Biochemist: The target is a bacterial HepT-like domain-containing protein, possibly just one domain of it.

Target sequence: MLNKKEIPVLVAEIKDDLAKLEKLVERLAKRQARVDDEEFSDSAALRLHNFYTGCERIFKLIAKEINGILPQSLDWHKRLLNQVALEVPNIRPAVISAETHTVLEELLNFRHVVRNLYVYELKPERVEELVSLTLKLYPRFNQEIKAFISFLETVYNQS

Starting minibinder, 78 residues: QTQEEQYMEMVEEFDEEHAGDTITEKLIKFKKFLQRRLKRLAAELREEGEDDKVDDLESESDHLHLMFYFTVRRKAKQ

Folding the sequences together gives this model.
């Protein structure tokens, strides 16, 4: 059950994080004319990591305020991502669509590669693929988060 | 000095301190260094009652790991 007293703060926090994500996507979309492939790939990989982290921060805000429980297991990142893709009947709609979930799962898998770089290596082709997916996704992700904000505002105004 | 500049300084310093190691050895040692750093900083945040900020430390740790990976691989190609 949503705590109506917390909704204005939650909305403000989500809006702030979304604005930060917008700026990050703008930087990700800018291809520097004379940056060598390795330097571009390094910068892009860091921005992809930060993009997922920002999305996840928004999801944690929502899960904490709505469910009151965050996953505690080794796979908590995946459980949180799966959770926000589900409607909770009579409580909240899904935060993200299945299409958005699929792309974000790819970015989460990339995060696993980052954590195990002594076993794995980053491939520039994969980084470029993830950049394209992220840039194509972001307008939809933005729209979905704004729709969830509107849901929260509707709940708040029904007092 | 920006936070990114502080990170780059840490990463380059660690690489220099382990100049005789292979790339794999450097990556393993840096991951262990980051795990110890994360454990220490998380304990400090919990002692101060700021458990909610521990996730930020994990994200920072991943960021540093990625920066170190690129640093050691870029220098190996030179």
């Amino acid at each position: 059950m949503l705590n109506k007293k917390e909704i204005p703060v939650l909305v403000a926090e989500i809006k702030d994080d979304l604005a930060k994500l917008e700026k990050l996507v703008e930087r990700l979309a800018k291809r520097q004319a004379r940056v060598d492939d390795e330097e571009f790939s390094d910068s892009a990989a860091l921005r992809l990591h930060n993009f997922y982290t920002g999305c996840e921060r928004i999801f944690k805000l929502i899960a904490k305020e709505i469910n009151g429980i965050l996953p505690q297991s080794l796979d908590w990142h995946k459980r949180l991502l799966n959770q926000v893709a589900l409607e909770v009947p009579n409580i909240r709609p899904a935060v993200i669509s299945a299409e958005t979930h699929t792309v974000l799962e790819e970015l989460l898998n990339f995060r696993h590669v980052v954590r195990n770089l002594y076993v794995y290596e980053l491939k520039p082709e994969r980084v470029e693929e993830l950049v394209s997916l992220t840039l194509k996704l972001y307008p939809r992700f933005n729209q979905e988060i704004k729709a969830f904000i509107s849901f929260l505002e509707t709940v708040y105004n029904q007092s | 000095q920006t936070q990114e500049e502080q990170y780059m300084e840490m990463v380059e310093e660690f690489d220099e301190e382990h100049a005789g190691d292979t790339i794999t050895e450097k990556l393993i040692k840096f991951k262990k260094f980051l795990q110890r750093r994360l454990k220490r900083l998380a304990a400090e945040l919990r002692e101060e009652g700021e458990d909610d900020k521990v996730d930020d430390l994990e994200s920072e740790s991943d960021h540093l790991h990625l920066m170190f990976y690129f640093t050691v691989r870029r220098k190996a190609k030179q």

What is the site like?

Structural biologist: It is mostly helical. The target offers hydrophobic surface at A45, L46, V114, L117, Y118 and loop residue L122, with basic R111 and R115 on one side and acidic E38, E39 and D42 on the other. The binder's third helix lies along it, while its second reaches target Y118. All structures and binding outcomes here are computed, not measured.

Biochemist: Binder Y69, on helix 3, rests against target L117 and L122 and hydrogen-bonds to the L122 backbone. How does Y69L rank against the start, our baseline?

Structural biologist: They look equivalent in predicted binding, so the baseline stays. Leucine keeps only target L117, and binder D52 gains a salt bridge to target K64, which may offset the loss.

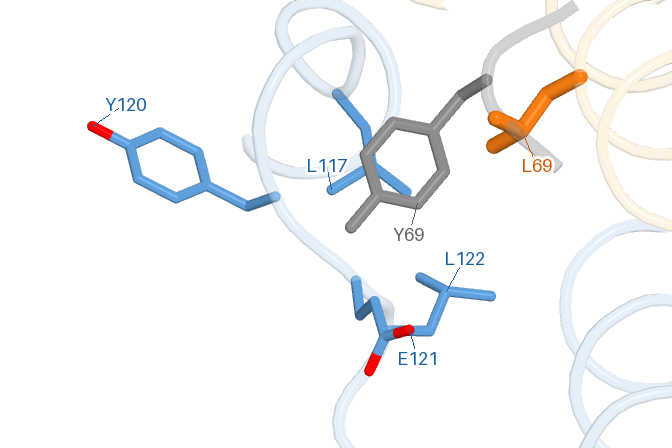
Y69L beside target L117 and L122, with the old side chain gray, the new one orange and target residues blue. Only one of the repeated predictions is pictured each time, with dashes for its possible hydrogen bonds; the text follows the consensus of the predictions, so the two can differ.

Biochemist: On helix 3, H63 touches target L46 and hydrogen-bonds to N50, while H65 meets target R115 and the V114 backbone. Does H63Y with H65Y make the binder stick better?

Structural biologist: Yes, predicted binding improves, and this becomes the baseline. Y63 lies against target L46, H49 and N50, whereas Y65 only grazes its neighbours. Binder I28 and Y69 lose some packing. The broader ring at 63 plausibly helps, but the swaps aren't separated.

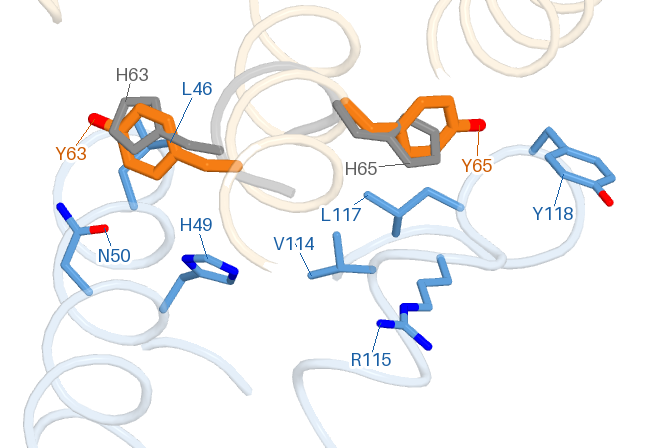
H63Y and H65Y with target L46, H49, N50, V114 and R115.

Biochemist: Further along, binder F70 contacts target D42, A45 and L122, and K77 pairs with target E38. Is the F70W, K77L variant predicted to bind more strongly?

Structural biologist: No, it is predicted to be weaker. W70 loses target A45, and L77 cannot form the salt bridge, although binder D55 gains one with target K60. Excess bulk, lost charge or both could be responsible.

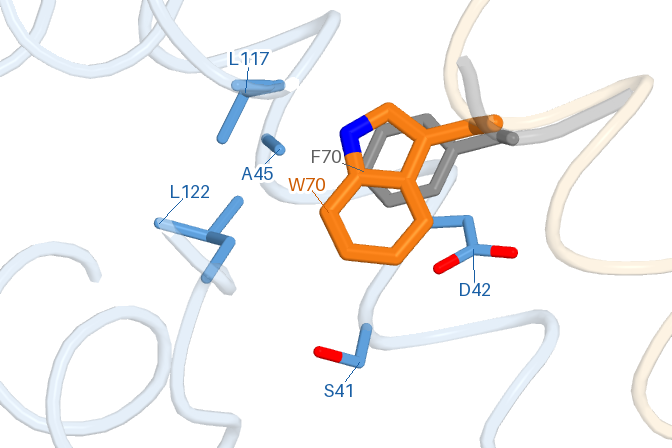
F70W with target D42, A45 and L122.

Biochemist: Early in helix 3, D55 leans on target W76, and E58 skims target W76, H77, R111 and R115. Which binds more strongly, D55S with E58L or the baseline?

Structural biologist: The baseline, by prediction. S55 keeps target W76 and hydrogen-bonds to K60, and binder Y69 regains packing against target L122, but L58 only brushes target W76 and H77. Removing two acids near basic target residues may be the cost.

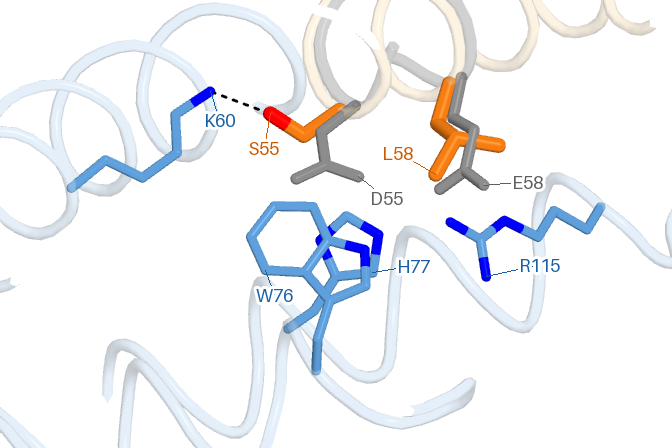
D55S and E58L with target K60, W76, H77 and R115.

Biochemist: Binder D62, midway along helix 3, sits against target H49 and forms salt bridges with R111 and R115. Does D62K improve binding, together with D55E beside target W76?

Structural biologist: No, predicted binding is far worse, and the binder can't be placed reliably. A lysine facing two arginines probably repels them, though D55E could contribute.

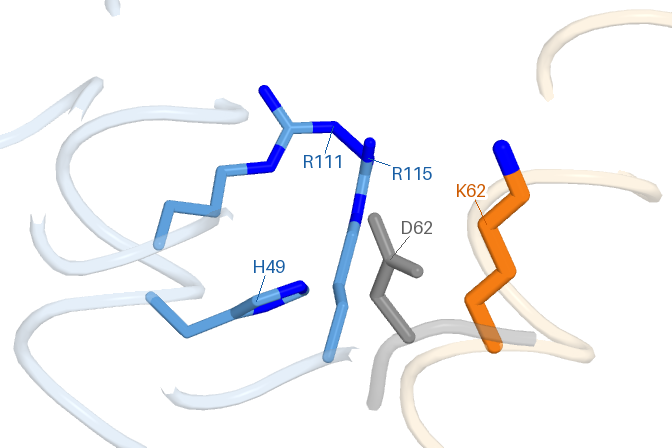
D62K with target H49, R111 and R115.

Biochemist: Is F70L alone predicted to bind more strongly? The phenylalanine still touches target D42, A45 and L122.

Structural biologist: Yes, it appears stronger in the prediction and joins the baseline. Leucine settles against target D42 and L46. Binder Y69 packs against target L122, and binder R73 gains a salt bridge to target D42 and a hydrogen bond to the L122 backbone. A smaller side chain may let these neighbours approach.

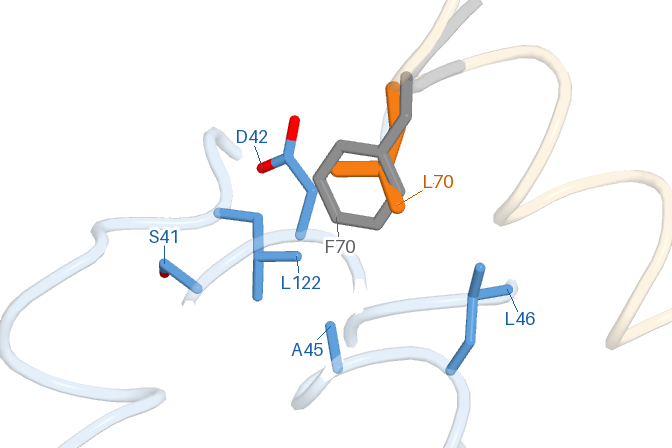
F70L with target D42, A45, L46 and L122.

Biochemist: How do T24I, S59P and R73Y together rank? T24, on helix 2, has no stable contact. On helix 3, S59 grazes target H49 and T53, and R73 holds target D42 and L122.

Structural biologist: The baseline is predicted to bind more strongly. I24 brushes target Y118, P59 meets target H49 and T53, and Y73 trades its former partners for a hydrogen bond to target E121. Binder E58 and D62 also lose their bridges to target R111. Lost charge pairs may explain it, and proline can distort a helix.

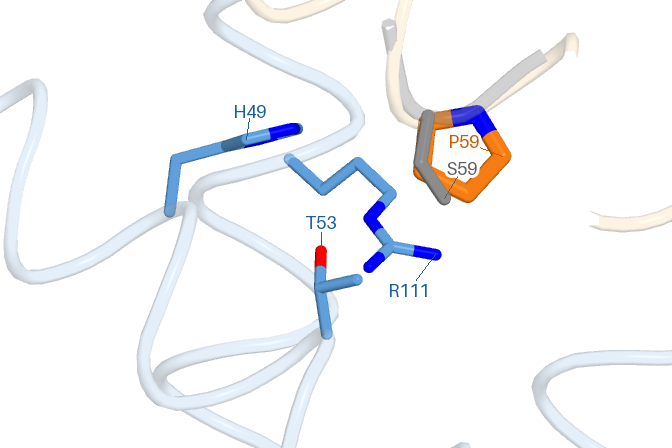
S59P with target H49, T53 and R111.

Biochemist: Binder D62 bridges target R111 and R115, and Y65 now rests on target L117. Does D62W with Y65S tighten binding?

Structural biologist: No, computed binding is much worse. W62 contacts target H49, F110, R111 and V114 but forms no salt bridges, and S65 hardly reaches target V114. Added packing seems a poor substitute for charge, although the serine may share the blame.

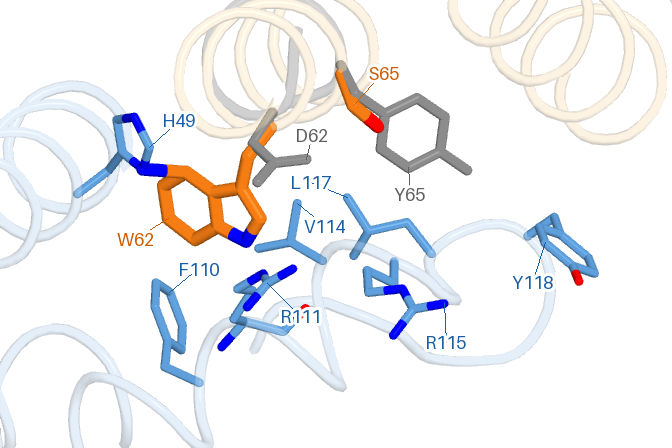
D62W and Y65S with target H49, F110, R111, V114 and R115.

Biochemist: Binder R73 engages target D42 and the L122 backbone. Is R73T predicted to be stronger?

Structural biologist: No, predicted binding weakens. Threonine makes no lasting contact. This swap stands alone, so it suggests that arginine's reach and positive charge matter here.

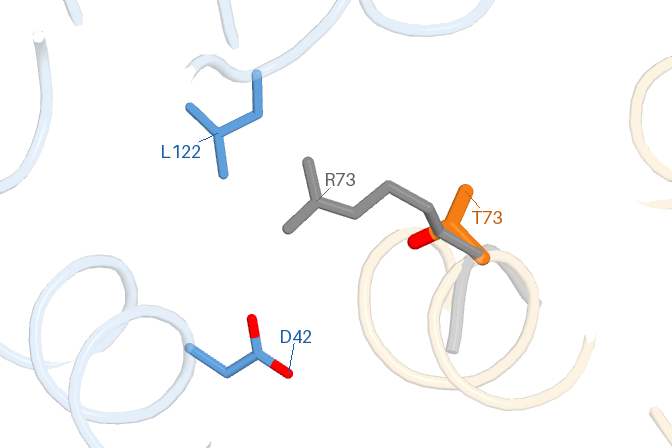
R73T with target D42 and L122.

Biochemist: Rank D56Q with Y65L against the baseline. D56, on helix 3, has no regular partner now, and Y65 touches target L117.

Structural biologist: Neither leads in predicted binding, so the baseline stays. Q56 remains unengaged, and L65 shifts onto target R115. Position 65 apparently doesn't need a ring.

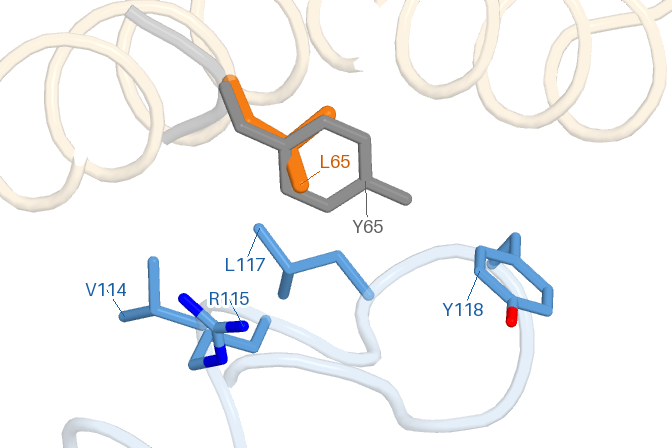
Y65L with target R115 and L117.

Biochemist: Binder Y63 covers target L46, H49 and N50, while M67, a turn along, brushes target L46. Do Y63L and M67I make it stick better?

Structural biologist: No, modelled binding gets worse. L63 keeps only target H49, and I67 stays marginal. That points toward lost ring coverage at 63, without isolating it.

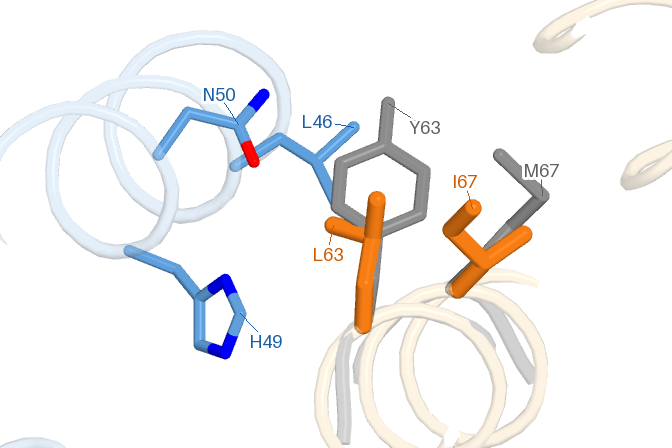
Y63L and M67I with target L46, H49 and N50.

Biochemist: On helix 3, L66 nestles among target A45, L46 and V114, and K77 pairs with target E38. Is L66V with K77H predicted to bind more strongly?

Structural biologist: No, it is predicted to be far weaker, with no dependable arrangement to inspect. Valine may be too short for that hydrophobic patch, and mostly neutral histidine would probably lose the salt bridge.

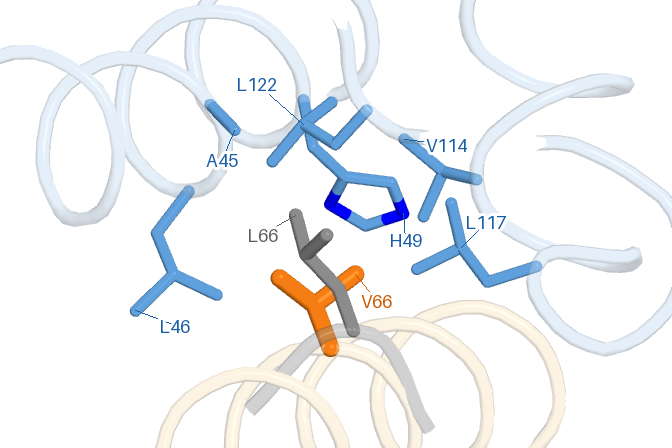
L66V with target A45, L46 and V114.

Biochemist: I28, on helix 2, currently has no firm contact, and binder Y65 lies on target L117. Which is stronger, I28L with Y65V or the baseline?

Structural biologist: They are predicted to be equivalent, so neither swap is kept. L28 reaches target Y118, while V65 only skims target V114 and L117. A small gain and loss may cancel.

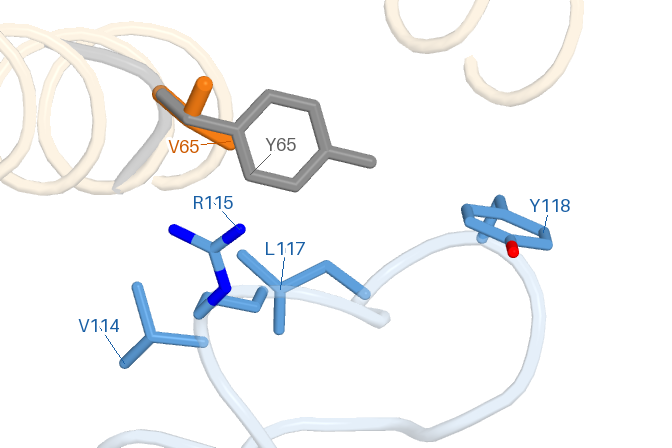
Y65V with target V114 and L117.

Biochemist: Binder L70 touches target D42 and L46, and R74, a turn along, forms a salt bridge with that same aspartate. Does L70G with R74T help?

Structural biologist: No, predicted binding falls sharply. G70 scarcely meets target D42, T74 has no stable partner, and binder R73 loses the target L122 backbone while gaining E38. Lost packing, lost charge and glycine's tendency to loosen helices could all contribute.

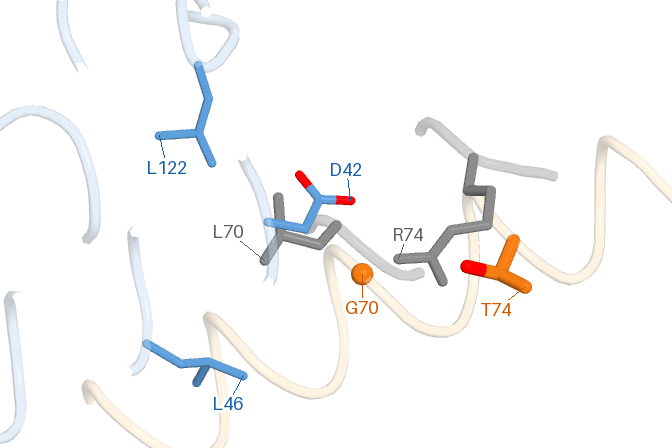
L70G and R74T with target D42, L46 and L122.

Biochemist: Binder T24 has no consistent contact, while D62 meets target H49, R111 and R115. Is T24Q with D62E predicted to bind more strongly?

Structural biologist: Yes, the prediction is stronger, and both enter the baseline. E62 keeps both salt bridges and adds a hydrogen bond to target H49. Binder M67 gains packing against target L46, though binder E58 loses target R111. Q24 stays unengaged, so the longer acid is the likelier cause, but it isn't tested alone.

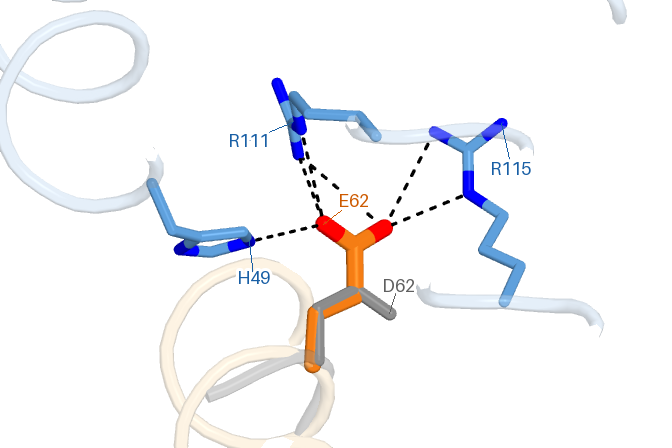
D62E with target H49, R111 and R115.

Biochemist: How does R36K with L70I rank? R36, on helix 2, has no steady partner on the target, and binder L70 rests on target D42 and L46.

Structural biologist: Predicted binding is about level, so the baseline stands. Isoleucine keeps both contacts. Binder S59 and R73 gain target R111 and E38 respectively, while M67 loses target L46 and R73 loses target L122. These shifts may balance.

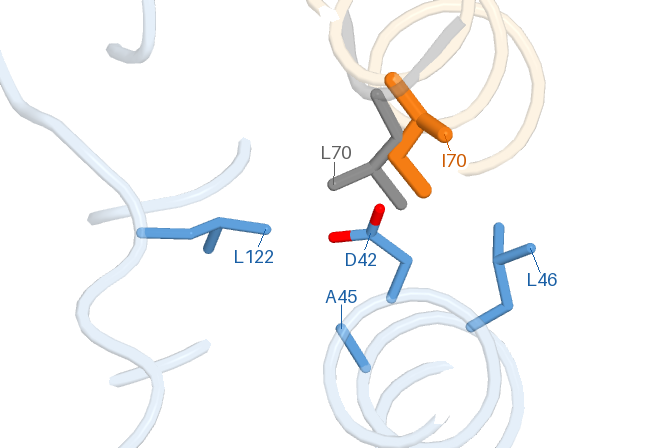
L70I with target D42, A45, L46 and L122.

Biochemist: Does L70I by itself, at that same contact with target D42 and L46, make the binder stick better?

Structural biologist: No, computed binding stays roughly where it was, and leucine remains. Isoleucine touches the same residues, and binder R73 again trades target L122 for E38. The two isomers seem interchangeable here.

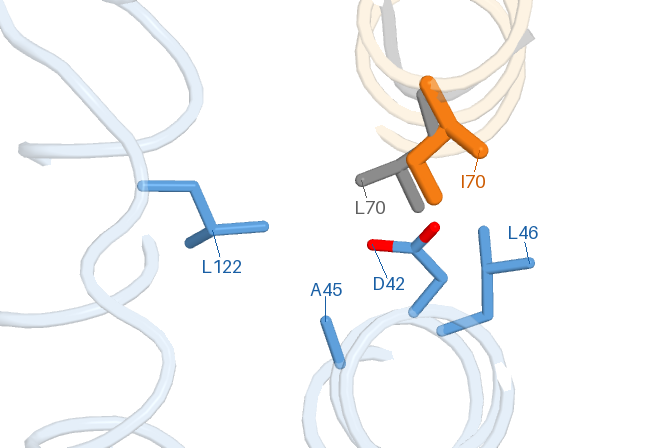
L70I beside target D42 and L46.

Biochemist: K31, on helix 2, hydrogen-bonds to the target R115 backbone. Binder E62 holds target H49, R111 and R115, and Y69 holds target L117 and L122. Are K31R, E62N and Y69P together predicted to be stronger?

Structural biologist: No, predicted binding is far weaker, and no trustworthy placement emerges. Asparagine removes the charge facing the arginines, and proline probably disrupts helix 3, but I can't apportion the loss among the three swaps.

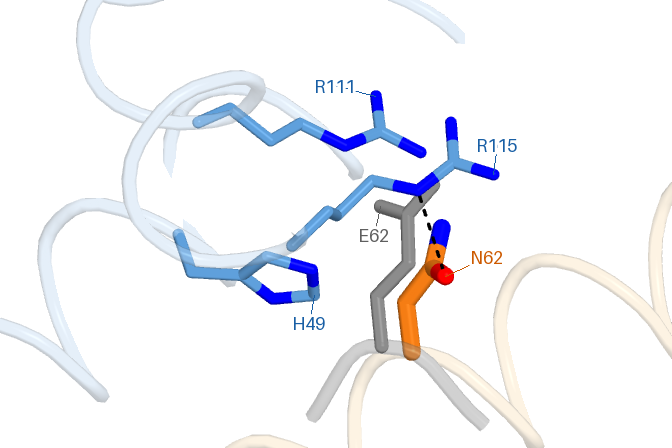
E62N with target H49, R111 and R115.

Biochemist: Rank L38R, L64I and L70I together against the baseline. L38 on helix 2 and L64 on helix 3 lack stable target contacts, while binder L70 touches target D42 and L46.

Structural biologist: The variant is predicted to be stronger and becomes the baseline. R38 and I64 remain unengaged, and I70 keeps the same partners. Binder Q24 and E58 gain hydrogen bonds to the target's Y118 backbone and H77 respectively, and S59 meets target T53. Binder D55 loses target K60 and W76, and R73 loses target L122. Since L70I alone is neutral, the other swaps may act indirectly, but the contacts don't explain how.

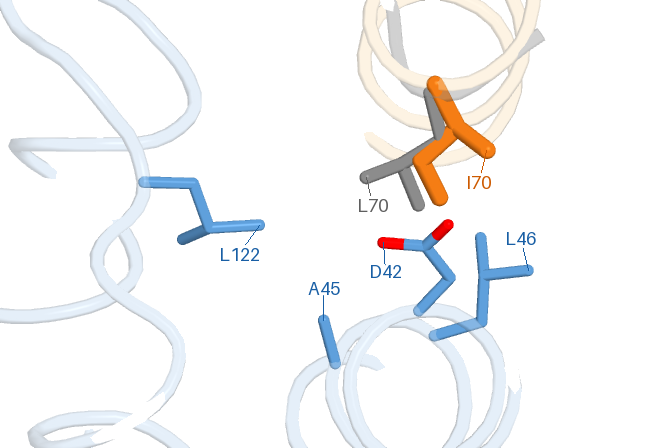
L70I among target D42, A45, L46 and L122.

Biochemist: Which design is best overall?

Structural biologist: That one, which is predicted to bind far better than the start, with a confidently modelled interface. It carries T24Q, L38R, D62E, H63Y, L64I, H65Y and F70I.

Final sequence: QTQEEQYMEMVEEFDEEHAGDTIQEKLIKFKKFLQRRRKRLAAELREEGEDDKVDDLESESEYIYLMFYITVRRKAKQ

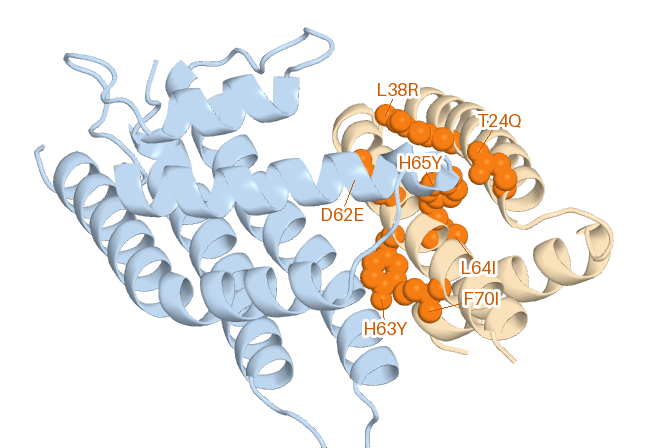
The final complex, with the target pale blue, the binder pale orange and side chains that differ from the start as orange spheres.

Biochemist: So what does this target want from a binder?

Structural biologist: The predictions favor a helix with hydrophobic contacts flanked by complementary charges. Binder position 62 suits an acid, probably glutamate, facing target H49, R111 and R115. Binder R73, R74 and K77 supply long, positive side chains for target E38 and D42.

Between them, the predictions favor tyrosine at 63, leucine at 66 and leucine or isoleucine at 70, all around target L46. Binder Y69 covers target L117 and L122, though leucine is tolerated, and 65 accepts tyrosine, leucine or valine. From helix 2, Q24, L27, I28 and K31 gather around target Y118.

They disfavor losing the acid at 62, removing those positive charges, shrinking 63 or 66, placing an aromatic ring or glycine at 70, and putting proline in helix 3. Single swaps support leucine over phenylalanine at 70 and arginine over threonine at 73. The other warnings come from combined swaps and are less certain.